The target was a YkuS family protein from an unclassified Ammoniphilus, possibly a single domain of it: MPTIAIEQSLREVEKYLRSNGMNVVGIGTNAASDADAFVISGMDQNVMGFAEAATGSPVINAEGKTPEQILRQINHAIPHH

The starting binder was an antibody Fv: VH: QVQLVQSGAEVKKPGSSVKVSCKASGGSFSIYYISWVRQAPGQGLEWMGSIKPESGKTNYAQKFQGRVTITADESTSTAYMELSSLRSEDTAVYYCARIPKGRYDHWGQGTLVTVSS VL: DIQMTQSPSSVSASVGDRVTITCRASQGIFVFLNWYQQKPGKAPKLLIYAADKLESGVPSRFSGSGSGTDFTLTISSLQPEDFATYYCQQNFGSPTFGQGTKVEIK

Folding the sequences together gives this model.
Amino acid sequence: MPTIAIEQSLREVEKYLRSNGMNVVGIGTNAASDADAFVISGMDQNVMGFAEAATGSPVINAEGKTPEQILRQINHAIPHH
Amino acid sequence: QVQLVQSGAEVKKPGSSVKVSCKASGGSFSIYYISWVRQAPGQGLEWMGSIKPESGKTNYAQKFQGRVTITADESTSTAYMELSSLRSEDTAVYYCARIPKGRYDHWGQGTLVTVSS
Amino acid sequence: DIQMTQSPSSVSASVGDRVTITCRASQGIFVFLNWYQQKPGKAPKLLIYAADKLESGVPSRFSGSGSGTDFTLTISSLQPEDFATYYCQQNFGSPTFGQGTKVEIK
Repeated sequence: MPTIAIEQSLREVEKYLRSNGMNVVGIGTNAASDADAFVISGMDQNVMGFAEAATGSPVINAEGKTPEQILRQINHAIPHH
Repeated sequence: QVQLVQSGAEVKKPGSSVKVSCKASGGSFSIYYISWVRQAPGQGLEWMGSIKPESGKTNYAQKFQGRVTITADESTSTAYMELSSLRSEDTAVYYCARIPKGRYDHWGQGTLVTVSS
Repeated sequence: DIQMTQSPSSVSASVGDRVTITCRASQGIFVFLNWYQQKPGKAPKLLIYAADKLESGVPSRFSGSGSGTDFTLTISSLQPEDFATYYCQQNFGSPTFGQGTKVEIK
């Protein structure tokens, strides 16, 4: 079950990802350090400057995307093993 | 069993360029970012930039933007960092490191680059 | 541009002492903070990740704590092999390191 760290403001995306078998945690929680992917929109000032190069895990921009589109990007970005 | 082996020490003149290599073994090259971090004598650690080999995506520290070029060759499992327009303050040990999930868990042995006239 | 400020710059201590090193971030970084040990002539070695998680193979006398802007590395009972320089590093934004803390024999 993949762990997805998500920006707090993305409630509908969070609900959708959980209903599709993902372990969703807040980006500010300790569990986020082991996330397989990050989902952000850039609307939360507390996550401004968050960078994929820093974590080494995929960062998916939620801006302008449906929860279904985000799920597809997550599934393409994380390894299937 | 992952190892990062870097090219040997170099002595360079101001205004020249240096290209340091970082060869990975142990099979997990293309899917992890490789970062370059340097350390001037008696100083702390400074991140320069990174590359994800499978996509070629690079990120550079603002300080080095325009002077550093990071590349990777998946066929040889080797990353490269080239620093141009060298100055004496670029004298440092240059490290490559792998960063799965935000932690630098494997480091190369370091490459000393000395810039002197 | 997240600056990491370590304190103290150096500490003189004896085997068996408790050593505490602090690290302050210029902005909130949640728990995206790592601690490294570096001995002369060697690459840094990861000790702690995610502020308080112990890397595999690292002795339990090392511990980390903190979140947000203020973080601490503690060595509960200093051993001879622990004399080294310690660095904090944030991995929230473009990585930056603290300036280091040298732990020396008293």

Binder residues carry the prefix H: (heavy chain) or L: (light chain), and target residues have none. Numbering is sequential along each chain.

The site included two helical patches, N30 to D34 and G49 to T55, with adjoining loops, the strand residue F38 and the region around P79. It offered three carboxylates (D34, D36 and E52) among many small residues. At the start, the heavy chain paired basic side chains with all three acids, while light-chain phenylalanines lay against F38, V47 and F50.

All structures were computed, and each outcome reflects a model's rating of the predicted interface, not a measurement. Replacements were made on the working design, the best one found up to that point.

## Design 1: H:P100Y and L:V31A

With H:P100Y in CDR-H3 and L:V31A in CDR-L1, the binder greatly outperformed the starting sequence in silico and became the working design. The proline had only grazed T55, and the valine T29 and N30. The tyrosine packed against H81 and hydrogen-bonded to it, while the alanine rested on N30 and bonded through its backbone to N30 and S33, perhaps because a smaller side chain let the loop approach.

The pose also shifted, bringing H:Y32 onto P79 and H:I99 onto T55 and G56 at the cost of some polar contacts with S33 and D34. Neither replacement could be credited alone.

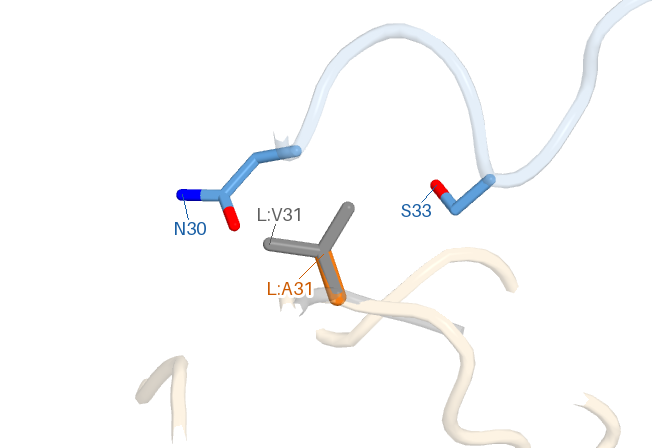
L:V31A near N30 and S33, with the old binder laid onto the new pose; the old side chain is gray, the new one orange and target residues blue. Throughout, dashed lines are the polar contacts of just the one model drawn; the text follows the consensus of the predictions, so the two can differ.

## Design 2: H:Y33K and H:K52S

Pairing H:Y33K in CDR-H1 with H:K52S in CDR-H2 underperformed the working design in silico, and both were dropped. The tyrosine had hydrogen-bonded to E52 and packed against E52 and G56. The new lysine kept the G56 contact and engaged both the charge and the backbone of E52, while the serine lost the faint contacts of H:K52 with E52 and A77. Packing lost elsewhere, on T55 and D34, may have outweighed the added polar bonds.

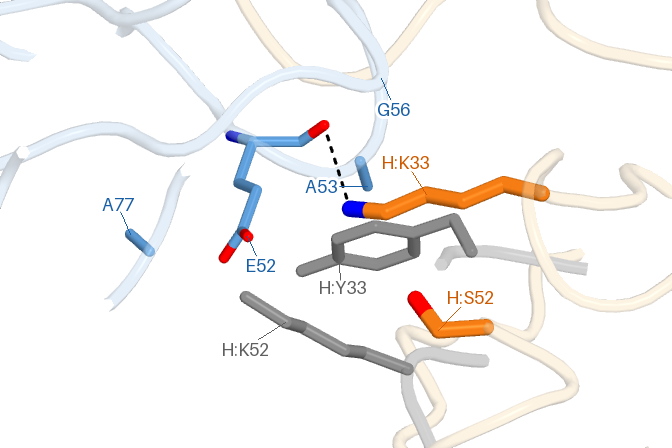
H:Y33K and H:K52S with target residues E52, A53, G56 and A77.

## Design 3: H:E54I and L:F92Y

The combination of H:E54I in CDR-H2 and L:F92Y in CDR-L3 outperformed the working design in silico and was carried forward. Neither position held a steady target contact before or after, so any effect was probably indirect. H:K101 and H:R103 both gained salt bridges to D34, although L:A50 lost its packing there. Removing a negative charge might suit this acidic site, but that replacement was not tested alone.

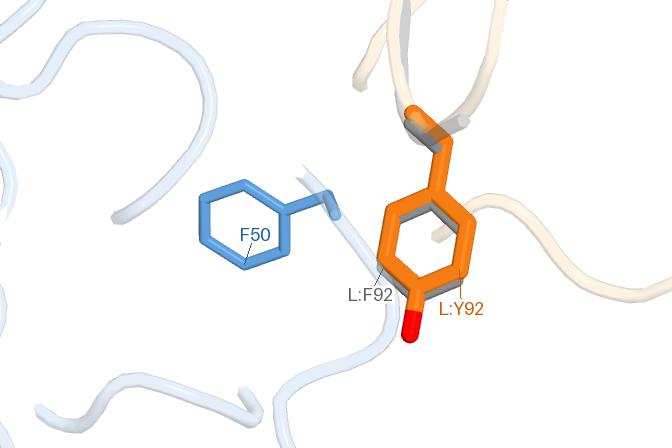
L:F92Y with target residue F50.

## Design 4: H:I31V

H:I31V in CDR-H1 made no appreciable difference in silico and was not kept. Valine lay against P79 just as isoleucine had, suggesting that this hydrophobic contact did not need the extra carbon.

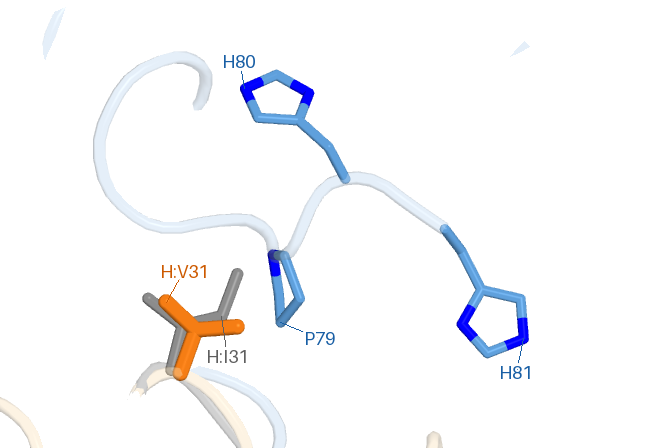
H:I31V with target residues P79, H80 and H81.

## Design 5: L:Y49Q and L:N91R

A design carrying L:Y49Q in the framework and L:N91R in CDR-L3 underperformed badly in silico and was discarded. The first replacement exchanged a glancing contact with D34 for one with S33. The arginine packed against A54, as the asparagine had, but found no partner for its charge, a possible penalty. Elsewhere, H:Y32 left P79, H:Y33 left G56, and H:R103 lost its salt bridge to D34.

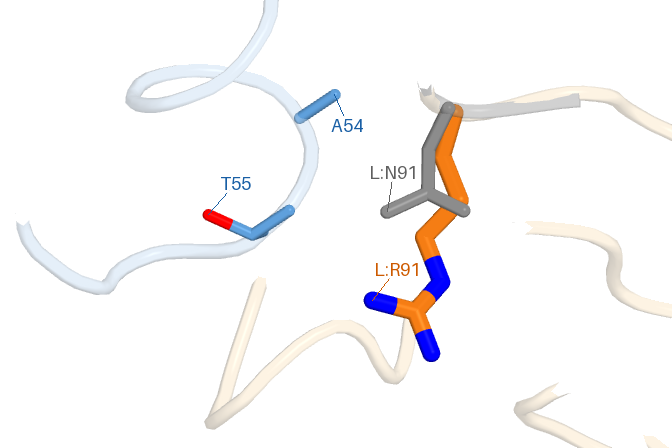
L:N91R near A54 and T55, with the old binder laid onto the new pose.

## Design 6: H:Y100P and L:A31S

Restoring the CDR-H3 proline by H:Y100P, together with L:A31S in CDR-L1, caused the binder to underperform by a wide margin in silico. The tyrosine had by then settled against P79, whereas the proline only brushed G56. The serine preserved alanine's contacts and added a hydrogen bond to N30. Lost aromatic packing or proline's constraint on the loop seemed plausible causes, though a cost of burying the serine hydroxyl could not be excluded. Neither was retained.

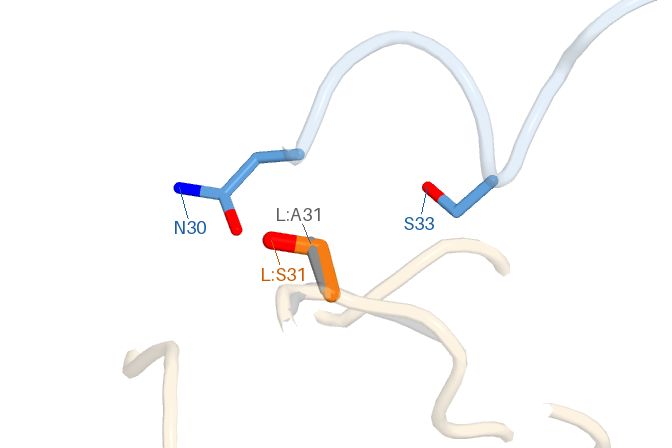
L:A31S with target residues N30 and S33.

## Design 7: L:F32W

The single CDR-L1 replacement L:F32W strongly underperformed in silico and was rejected. Tryptophan kept phenylalanine's packing against A32, S33 and T55 and also reached F38. However, the L:A31 backbone lost its bond to S33, and H:K101 its salt bridge to D34. The larger ring apparently gained its extra contact by disturbing its neighbours' polar bonds.

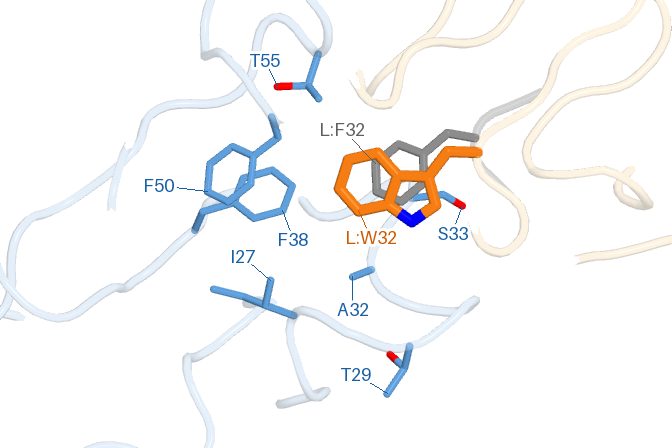
L:F32W among target residues I27, T29, A32, S33, F38, F50 and T55.

## Design 8: L:N91Y

In CDR-L3, L:N91Y outperformed the working design in silico and was adopted. Asparagine had touched only A54. Tyrosine spanned S33, A54 and T55 and hydrogen-bonded to the S33 backbone, while H:K101 gained a bond to the D34 backbone and packing against A35. A ring tipped with a hydroxyl seemed well suited to bridging the two helical patches, where small side chains leave the backbone accessible.

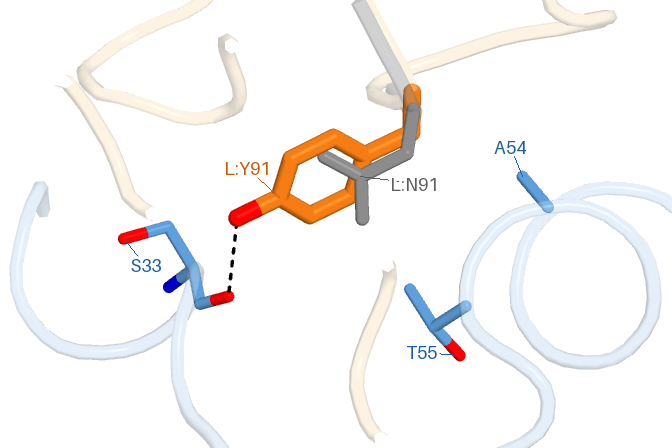
L:N91Y with target residues S33, A54 and T55.

## Design 9: H:Y33W and H:I99L

Introducing H:Y33W in CDR-H1 and H:I99L in CDR-H3 left performance in silico about level, so the working design stood. Tryptophan gave up tyrosine's hydrogen bond to E52 but extended the packing on E52 and G56 to A53. Leucine covered T55 and G56 as isoleucine had. Other changes, including lost light-chain packing on A54, carried no evident net cost.

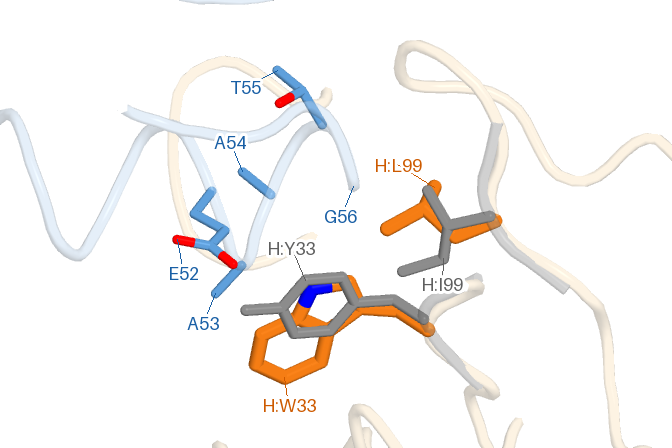
H:Y33W and H:I99L along target residues E52 to G56.

## Design 10: H:K101M

With H:K101M in CDR-H3, the binder severely underperformed in silico, and the lysine stayed. It had formed salt bridges to D34 and D36, bonded to the D34 backbone, packed along D34 to D36 and shared a main-chain hydrogen bond with T55. Methionine retained only packing against D36, and the H:R103 salt bridge to D34 disappeared too. Because methionine is similar in length but neutral, the result pointed to a need for positive charge between these carboxylates.

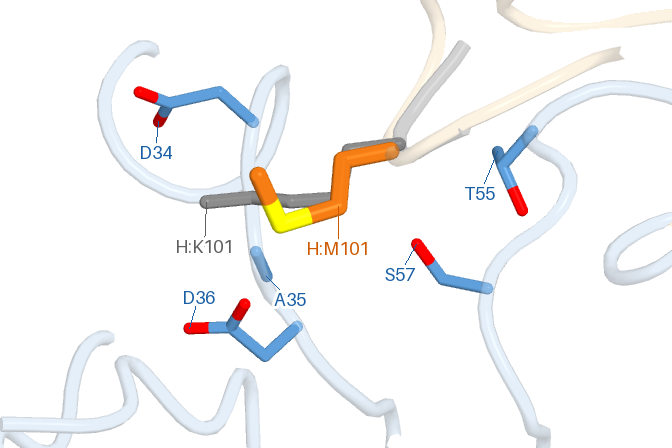
H:K101M with target residues D34, A35, D36, T55 and S57.

## Design 11: H:I99F

H:I99F, also in CDR-H3, underperformed the working design by a large margin in silico and was set aside. Phenylalanine added A54 to isoleucine's contacts with T55 and G56. Yet H:Y33 lost its hydrogen bond to E52, H:K101 left A35 and L:P95 left A54. Since leucine had been tolerated, the rigid ring probably crowded a space better filled by an aliphatic chain.

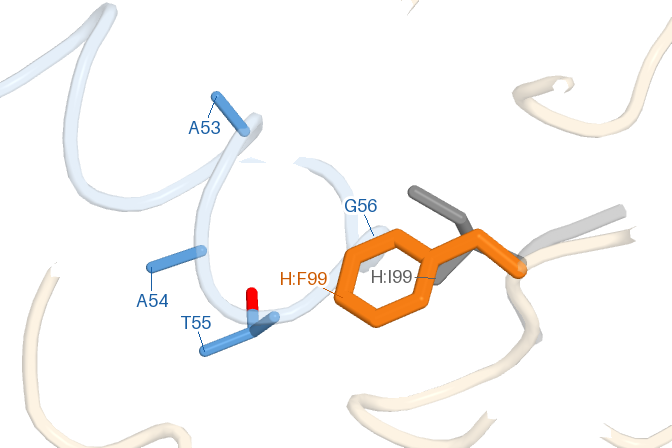
H:I99F along target residues A53 to G56.

## Design 12: L:A31F and L:F32Y

The adjacent CDR-L1 replacements L:A31F and L:F32Y together greatly underperformed in silico and were not carried forward. L:F31 packed along G28 to N30 without alanine's backbone bonds to N30 and S33. The neighbouring ring moved from A32, S33 and T55 to F38 and F50, and bonded to the I27 backbone. In this shifted pose, heavy-chain contacts with P79, T55 and D34 were lost, suggesting that the bulkier loop no longer fitted its former seat.

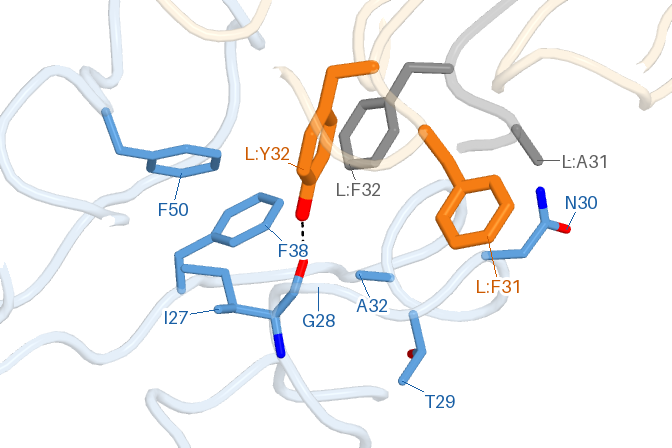
L:A31F and L:F32Y with target residues I27 to N30, A32, F38 and F50.

## Design 13: H:Y33L and L:Y49F

H:Y33L in CDR-H1, combined with the framework replacement L:Y49F, roughly matched the working design in silico without displacing it. Leucine kept the G56 contact but lost tyrosine's hold on E52, and L:F49 skimmed D34 as its predecessor had. New bonds from H:S50 and H:K52 to the backbone of A53 and G56, respectively, may have offset that loss and the reduced packing on F50, A54 and T55.

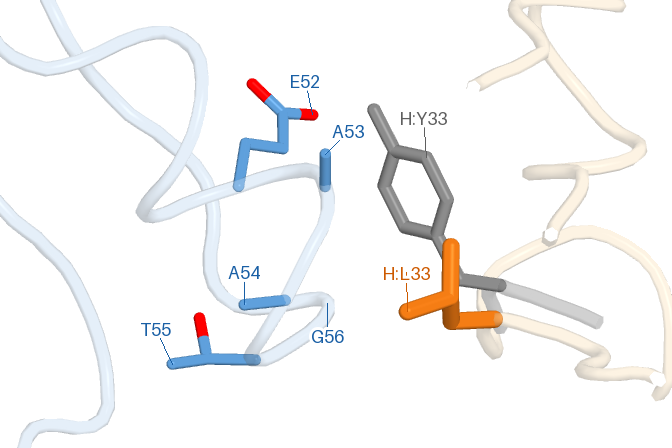
H:Y33L along target residues E52 to G56.

## Design 14: H:Y100W and L:F32Y

Little changed in silico with H:Y100W in CDR-H3 and L:F32Y in CDR-L1, and neither was kept. H:Y100 had only marginal contacts with D36 and T55 at this stage, whereas tryptophan packed against P79. H:Y104 gained a bond to the A54 backbone, but H:K101 and H:R103 lost their polar contacts with D34. L:Y32 reproduced phenylalanine's packing on A32, S33 and T55, which made L:A31F the likelier source of the loss in design 12.

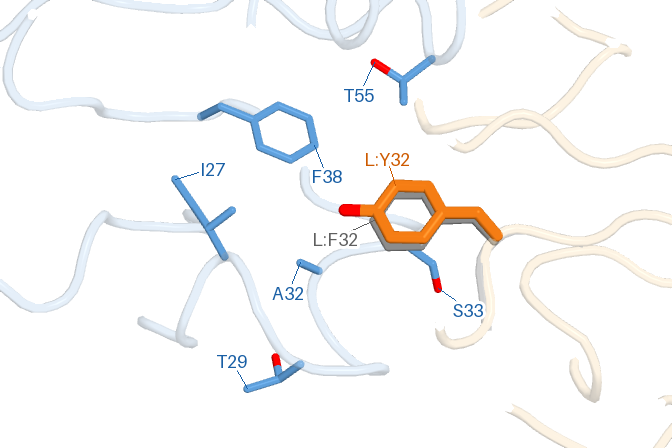
L:F32Y with target residues I27, T29, A32, S33, F38 and T55.

## Design 15: H:Y32F and H:K52H

The design with H:Y32F in CDR-H1 and H:K52H in CDR-H2 performed on a par with the working design in silico and was not adopted. Phenylalanine lay against P79 as tyrosine had, so the hydroxyl appeared dispensable. Histidine reduced lysine's salt bridge with E52 to a slight touch, suggesting that this ion pair contributed little.

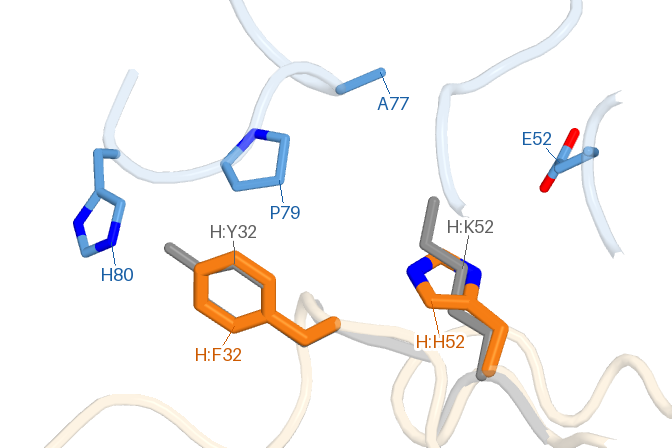
H:Y32F and H:K52H with target residues E52, A77, P79 and H80.

## Design 16: L:Y91L

L:Y91L in CDR-L3 underperformed in silico, so the tyrosine remained. Leucine touched only A54, giving up the packing on S33 and T55 and the bond to the S33 backbone. H:K101 also lost its polar contacts with D34 and its packing on A35, and new contacts elsewhere did not compensate. Hydrophobicity alone appeared to be no substitute for tyrosine's reach and hydroxyl.

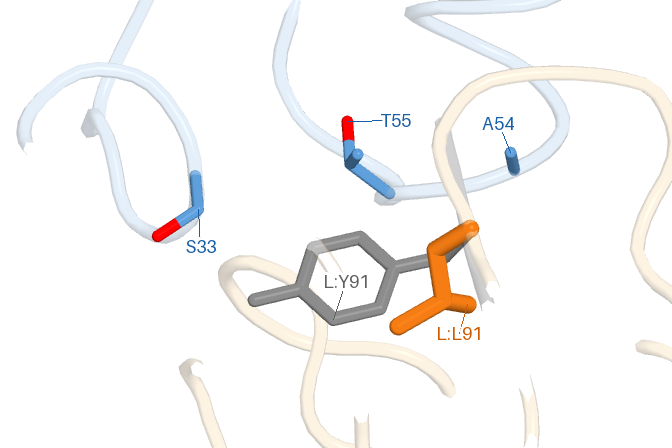
L:Y91L with target residues S33, A54 and T55.

## Design 17: H:I31T and H:G102D

Combining H:I31T in CDR-H1 with H:G102D in CDR-H3 produced a design that heavily underperformed in silico and was discarded. The isoleucine had packed against P79, and the glycine had shared a main-chain hydrogen bond with T55. The variant could not be placed reliably on the target, so its contacts offered no explanation. Aspartate may have brought unwelcome bulk and negative charge to the loop serving D34 and D36, but threonine could also have contributed.

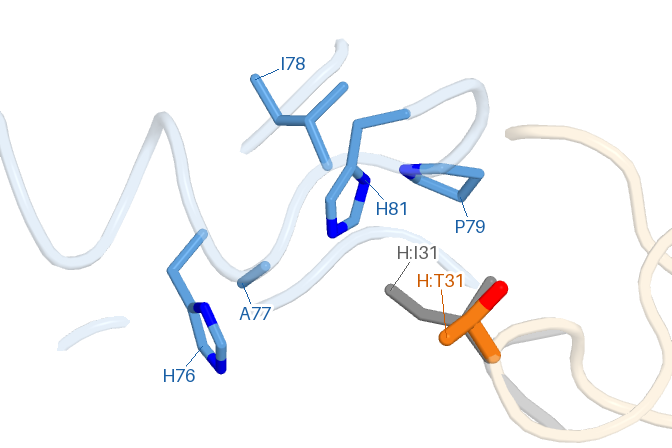
H:I31T near H76 to P79 and H81, with the variant laid onto the earlier design's pose.

## The resulting binder

Design 8 was the best overall. It carried H:E54I, H:P100Y, L:V31A, L:N91Y and L:F92Y, far outperformed the start in silico, and had a confidently predicted interface.

Its sequence was: VH: QVQLVQSGAEVKKPGSSVKVSCKASGGSFSIYYISWVRQAPGQGLEWMGSIKPISGKTNYAQKFQGRVTITADESTSTAYMELSSLRSEDTAVYYCARIYKGRYDHWGQGTLVTVSS VL: DIQMTQSPSSVSASVGDRVTITCRASQGIFAFLNWYQQKPGKAPKLLIYAADKLESGVPSRFSGSGSGTDFTLTISSLQPEDFATYYCQQYYGSPTFGQGTKVEIK

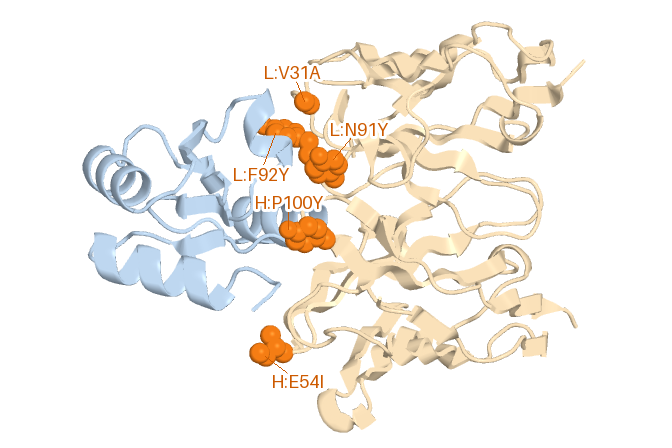
The whole final complex, with the target pale blue, the binder pale orange and side chains that differ from the start shown as orange spheres.

The predictions favored a binder that joined the N30 to D36 stretch to A54, T55 and G56. On the heavy chain, that meant a positive H:K101 between D34 and D36, supported by H:R103, an aliphatic residue such as H:I99 over T55 and G56, and main-chain bonds from H:K101 and H:G102 to T55. On the light chain, they favored a small L:A31 with its backbone bonded to N30 and S33, a single aromatic ring at L:F32, and L:Y91 bridging the two helical patches. An aromatic residue at H:Y100 accompanied the best designs, although its role was never isolated.

The contacts with P79 and E52 tolerated several replacements. The predictions disfavored neutralizing H:K101, enlarging H:I99 or L:F32, and exchanging L:Y91 for leucine. On less certain evidence from paired replacements, they also disfavored bulk at L:A31, arginine in place of L:Y91, proline in place of H:Y100 and aspartate in place of H:G102. Extra packing from a larger ring was generally a poor trade when it displaced neighbouring polar bonds.